# Designing a minibinder for YopX

The target is the YopX protein from Clostridium.

Target sequence: MSKILKFKIFDTKINKIIQNINCCIDVNGQGVQSFSNKGFIEGTIKNKYLIPLQYTNKNDIKGTEIYDGYIIKREYEVLGGNDITGVVKFDECAWWIVNEIEQRSERLFDEIAIDIILGNKWENPELLKKLNIREEV

Starting binder: GEVEVEVAESENDSVRVFLVRVGGRSYYLVVNDKDAEIYKIFPKKDFLLVLVPSKSGEIPPFIILL

Predicted complex (target, then binder):
């Protein structure tokens, strides 16, 4: 199985997802080092305000790439299926769709479901309450 | 020291991603140049000095803090 490595960066200082910058990311996605035009050694900055968002290697029904922290509506194609709307999260060696209010988690990689991207928790935090995923204000 | 580098598969045509392994640690070096090549890596105790020549201008060496 071929893994495609793609990343986006959420910049918490400007509240925007950015990409295509010179950077270095720890393999576990725990930290980002950015590179500036300052002198030799001082040009590398370990950034606490940059969050790496990894591509899950799964796309939604429209072919749009699903990243860490995306908000997904999952519709099961079976009669009586229990649809879930949740946030994409990596946990326990797998990708999950997590709804904290329903206290449910479903594996992202599932063969019989349709996934629809509604937004992401980084740029659209208001959707978490609106879609009954989390009660935070 | 021993540093292993490979090009990671990426479908983003704006960058090139390298997987850099050193001392049991692994890093993704993302360079905003789809044709980037690593010319040389000088491993030091607390960092890696990475030379990536640029065709369109001068880019300072990348320093990866270990």

All structures and binding outcomes described here are computational predictions, not measurements.

## The binder's third and fifth strands

Round 1 changes binder Val30 to Thr and Leu49 to Val. Val30 lies against target Cys23 and shares a backbone hydrogen bond with it, while Leu49 touches Phe40 in a target helix. The pair is predicted to be deleterious and is dropped. No reliable binding pose emerges. Added polarity at 30 or shorter reach at 49 could be responsible.

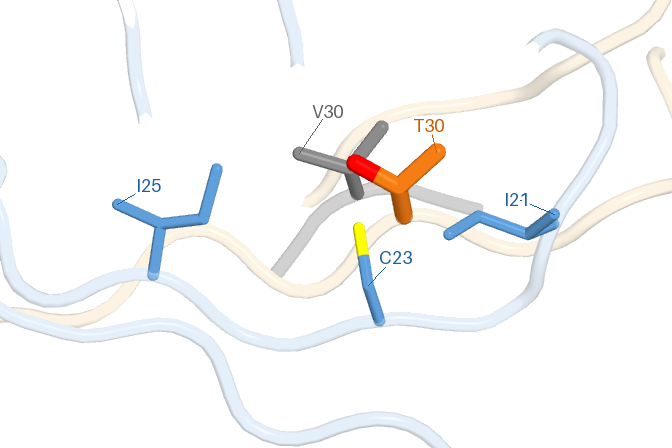
Val30 to Thr near target Ile21, Cys23 and Ile25, with the old side chain gray, the new one orange and target residues blue. Each close-up shows one of several predicted models, with close polar atoms joined by dashes; the description keeps to bonds found in a majority of the models.

Round 2 changes Phe47 to Tyr in the fifth strand, where the ring rests on target Ile41. This variant is more likely to bind, by the model, and becomes the working design. Tyrosine keeps that contact, while binder Leu49 loses target Phe40. The hydroxyl may suit a partly exposed site, but the contacts do not explain the gain.

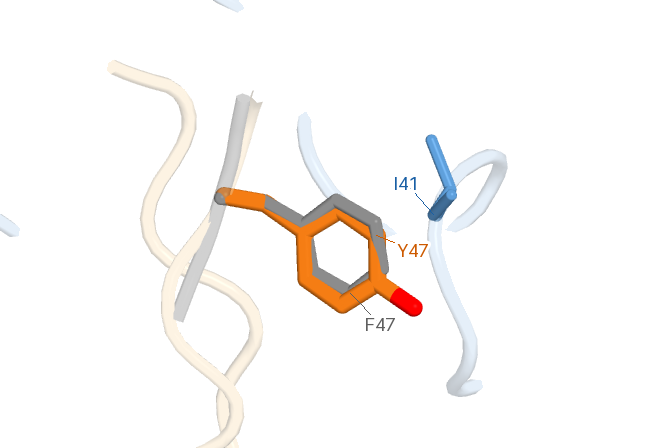
Phe47 to Tyr beside target Ile41.

## The C-terminal strand

Round 3 combines Ile64 to Leu with Leu65 to Gly. Ile64 touches target Cys24. Leu65 meets target Gln33, Thr44 and Lys46, and its backbone hydrogen-bonds to Gln33. The result is far less likely to bind, by the model, and is discarded. No dependable pose is found. Glycine removes a side chain and probably loosens the strand, though either substitution could be at fault.

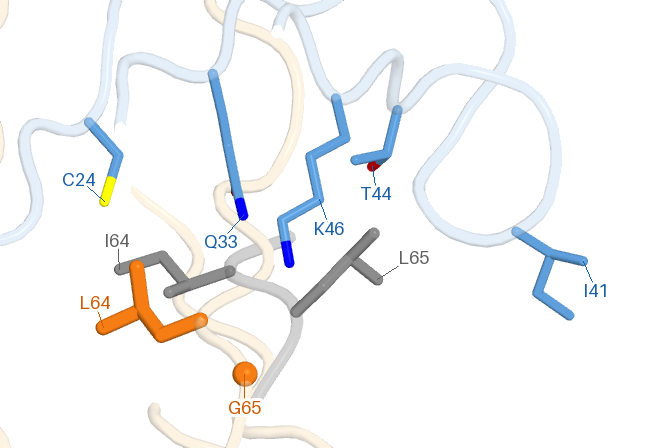
Ile64 to Leu and Leu65 to Gly, with target Cys24, Gln33, Thr44 and Lys46.

Round 4 makes Ile64 to Leu alone, at the contact with target Cys24. It is predicted to be strongly deleterious, so Ile64 stays. Leucine still reaches Cys24, but the binder's distant N-terminal loop loses contacts with target Leu5 and Asn20. Isoleucine branches close to the backbone and favors strands, so its shape may help seat the whole binder.

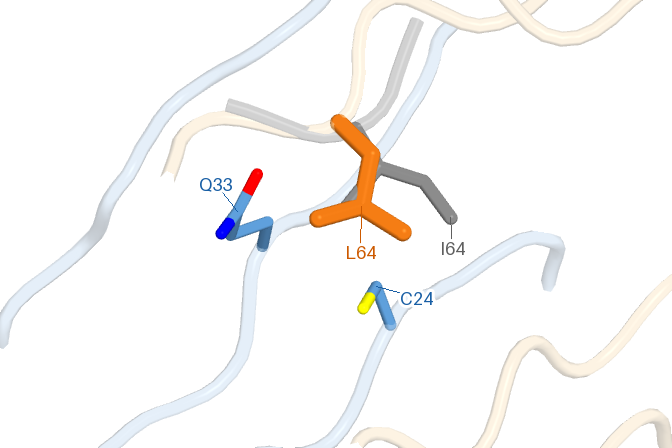
Ile64 to Leu near target Cys24 and Gln33.

## The paired strand and the N-terminal loop

Round 5 changes Ser26 to Glu, Tyr27 to Ala and Val30 to Leu, all in the third strand. Ser26 and Val30 pair through the backbone with target Val27 and Cys23, and Tyr27 covers target Cys24 and Asp26. By the model, this variant is much less likely to bind, and it is set aside. The pairing survives and Leu30 adds target Phe7 and Ile25, but Ala27 only grazes the surface. Binder Leu29 and Tyr47 also lose target Phe35 and Ile41. The missing ring is a plausible cause, though it is not isolated.

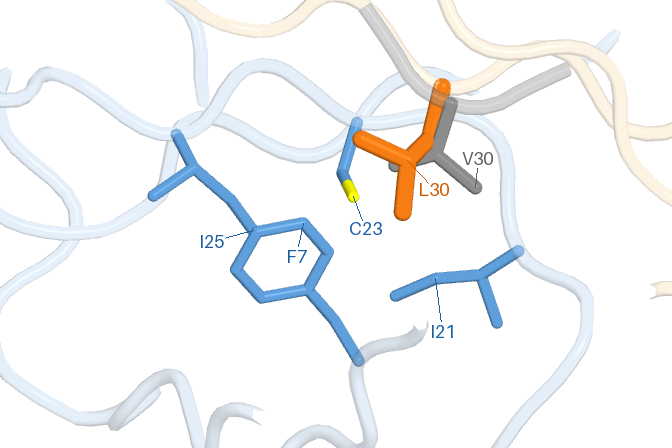
Val30 to Leu among target Phe7, Cys23 and Ile25.

Round 6 changes Asn12 to Asp, at a loop position that hydrogen-bonds to target Asn20. The substitution is predicted to be deleterious and is not kept. Asp12 touches target Lys6 instead. Binder Ser14 picks up a hydrogen bond to Asn20, but it and Val15 lose their packing there. The neutral amide, which can both donate and accept hydrogen bonds, probably positions this loop better.

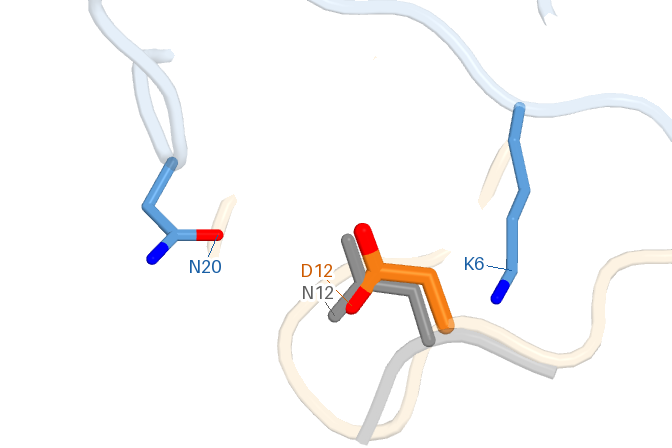
Asn12 to Asp, with target Lys6 and Asn20.

Round 7 tries Glu9 to Leu, Tyr27 to Phe and Val30 to Leu. Glu9 touches target Ile4 and bonds to the backbone of Leu5, Tyr27 covers target Cys24 and Asp26, and Val30 meets target Cys23. The combination is predicted to be neutral, leaving the working design unchanged. Leu9 keeps the backbone bond but loses Ile4, Phe27 preserves the ring contacts, and Leu30 again reaches Phe7 and Ile25. Binder Arg25 gains a salt bridge to target Asp26. Gains and losses may cancel.

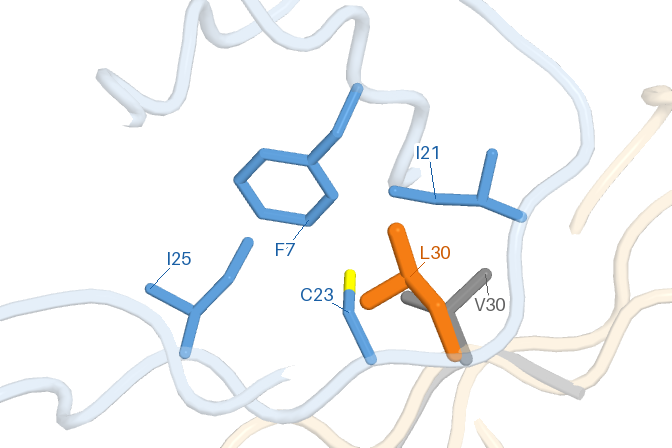
Val30 to Leu beside target Phe7, Ile21, Cys23 and Ile25.

Round 8 changes only Tyr27 to Glu, replacing the ring over target Cys24 and Asp26. The prediction is strongly deleterious, and Tyr27 remains. Glutamate still touches Cys24 but brings a negative charge close to Asp26. Repulsion and the loss of a broad, flat surface probably both contribute.

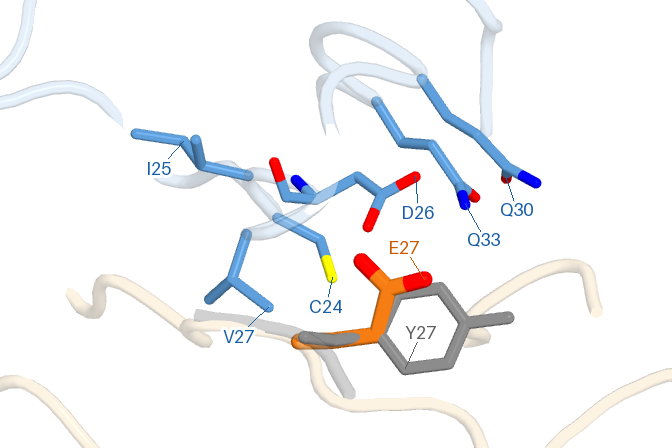
Tyr27 to Glu near target Cys24 and Asp26.

## The flanks of the interface

Round 9 changes Ser10 to Thr, Glu11 to Asp and Ile63 to Pro. In the loop, Ser10 skims target Ile4, Leu5 and Lys6, and Glu11 touches Ile4. In the C-terminal strand, Ile63 meets target Phe40 and Ile41, with a backbone hydrogen bond to Thr44. Together they are predicted to be beneficial, and all enter the working design. Thr10 hydrogen-bonds to the backbone of Leu5. Asp11 forms a salt bridge with Lys6, despite lying near target Glu65, and Pro63 adds target Phe35. A better-anchored loop could explain the gain, but no substitution can be credited individually.

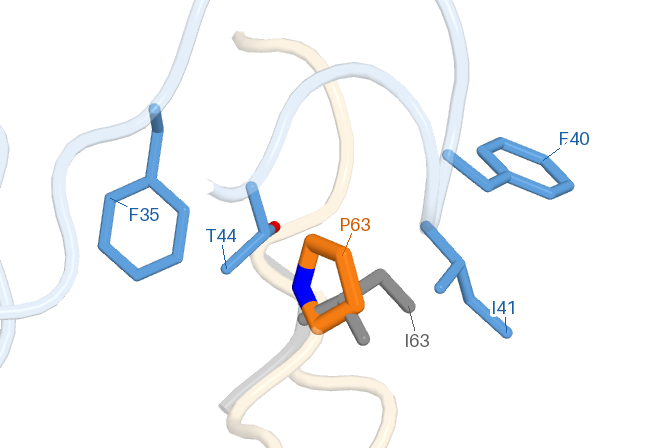
Ile63 to Pro among target Phe35, Phe40, Ile41 and Thr44.

Round 10 changes Ser26 to Leu, where the third strand pairs with and touches target Val27. The variant is far less likely to bind, by the model, and is dropped. The local contacts persist, yet the binder shifts, and Thr10 and Asn12 lose their hydrogen bonds to target Leu5 and Asn20. A branched, greasy side chain here may favor a placement that suits the loop poorly.

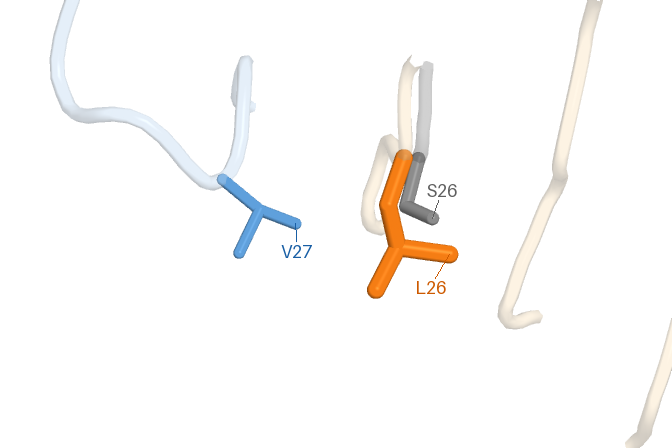
Ser26 to Leu beside target Val27.

Round 11 changes Phe62 to Ala and the terminal Leu66 to Tyr. Phe62 lies against target Asn22 and Phe35, whereas Leu66 only brushes target Lys46. The pair is predicted to be deleterious and is not adopted. Neither new residue holds a lasting contact. The binder moves, and its positions 63 to 65 lose interactions with target Phe35, Cys24 and Gln33. The Phe62 ring may brace this strand, although Tyr66 could share the blame.

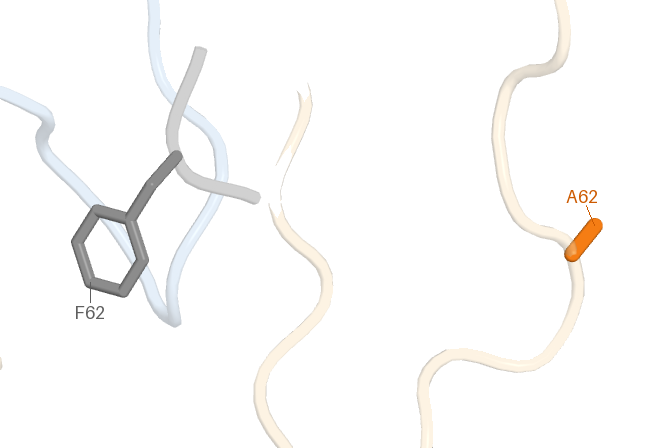
Phe62 to Ala, with the old binder laid onto the new pose and no target residue close enough to draw.

Round 12 changes Ser26 to Lys, again opposite target Val27. The model finds it about equally likely to bind, so serine stays. Lysine keeps the same contacts. Size alone therefore seems not to explain the leucine result, and a flexible side chain with a charged tip can presumably turn toward water.

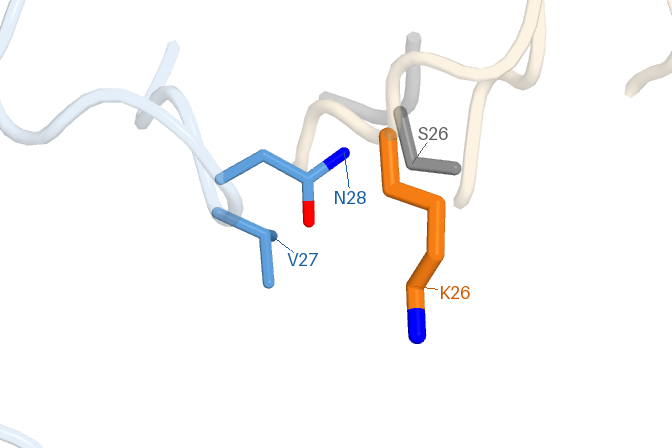
Ser26 to Lys near target Val27 and Asn28.

Round 13 changes Pro63 to Arg. The proline touches target Phe35, Phe40 and Ile41, and its backbone bonds to Thr44. The predicted effect is neutral, and Pro63 is retained. Arginine keeps only Ile41, which suggests that proline's other contacts are dispensable.

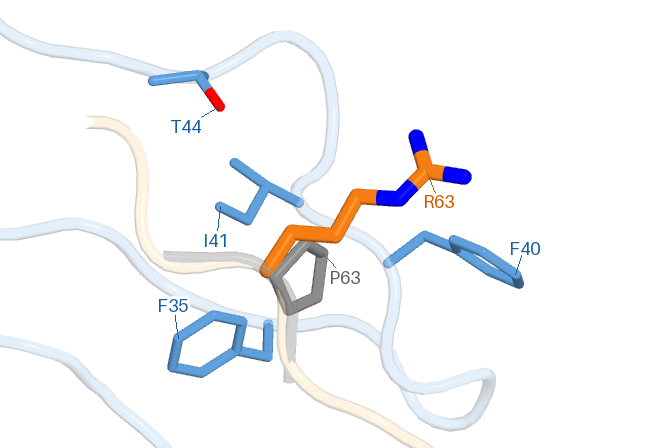
Pro63 to Arg, with target Phe35, Phe40, Ile41 and Thr44.

## Around target Leu5, Phe7 and Cys23

Round 14 changes Val17 to Ile and Tyr27 to Phe. Val17, in the second strand, has no persistent target contact, while Tyr27 covers target Cys24 and Asp26. This variant is more likely to bind, by the model, and becomes the working design. Ile17 reaches target Leu5 and Phe7, and Phe27 keeps the ring contacts. Isoleucine's extra carbon plausibly fills a hydrophobic gap, but it is not tested alone.

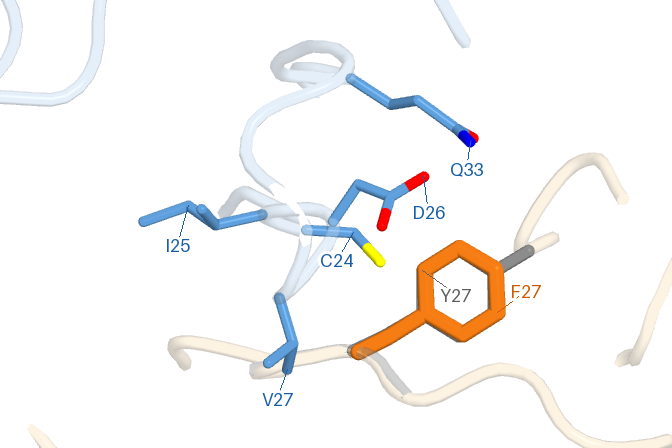
Tyr27 to Phe near target Cys24 and Asp26.

Round 15 changes Val15 to Thr and Val30 to Leu. These valines touch target Asn20 and Cys23, respectively. The pair is predicted to be deleterious, so both valines stay. Thr15 trades packing for a hydrogen bond to Asn20, and Leu30 extends to target Phe7 and Ile25. An exposed hydrogen bond may gain little over water, or Leu30 may crowd the patch that Ile17 now occupies.

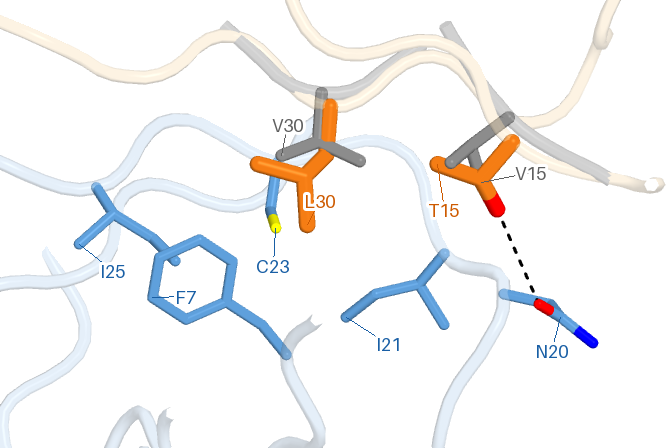
Val15 to Thr and Val30 to Leu, with target Phe7, Asn20, Cys23 and Ile25.

Round 16 changes Ser26 to Leu, Val30 to Leu and Lys55 to Arg. Ser26 and Val30 pair with target Val27 and Cys23, while Lys55 sits in a loop without steady target contact. By the model, the variant is less likely to bind, and it is discarded. The pairing holds, Leu30 again reaches Phe7 and Ile25, and Arg55 finds no partner. The contacts show no clear cause, though round 10 makes Leu26 a suspect.

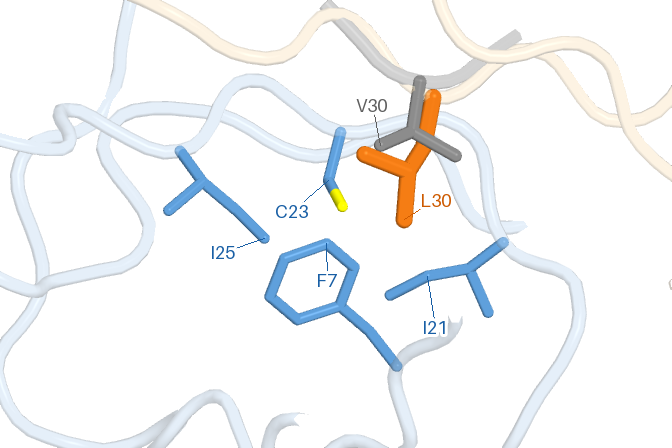
Val30 to Leu near target Phe7, Cys23 and Ile25.

## The assembled interface

The best design is that of round 14, which is far more likely to bind than the start, by the model, and has a confidently predicted interface. It carries Ser10 to Thr, Glu11 to Asp, Val17 to Ile, Tyr27 to Phe, Phe47 to Tyr and Ile63 to Pro.

Final binder: GEVEVEVAETDNDSVRIFLVRVGGRSFYLVVNDKDAEIYKIFPKKDYLLVLVPSKSGEIPPFPILL

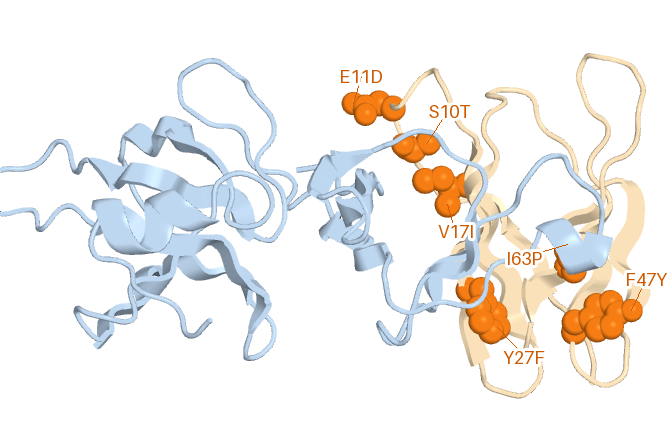
The final complex, with the target pale blue, the binder pale orange and side chains that differ from the start as orange spheres.

The predictions favor a binder whose positions 26, 28 and 30 pair through the backbone with target Val27, Ile25 and Cys23. Along that strand, they favor a polar residue at 26, an aromatic ring at 27 and valine at 30, where leucine adds contacts but never appears in an improved design. Binder Tyr28 and Ile17 cover target Leu5 and Phe7.

On one flank, the favored loop has Thr10, Asp11 and Asn12 making polar contacts with target Leu5, Lys6 and Asn20. On the other, the predictions favor Tyr47, Ile64 and, less certainly, the bulky Phe62 and Leu65, while position 63 is more tolerant. They argue against leucine at 26 or 64, aspartate at 12, and an acidic side chain at 27 beside target Asp26.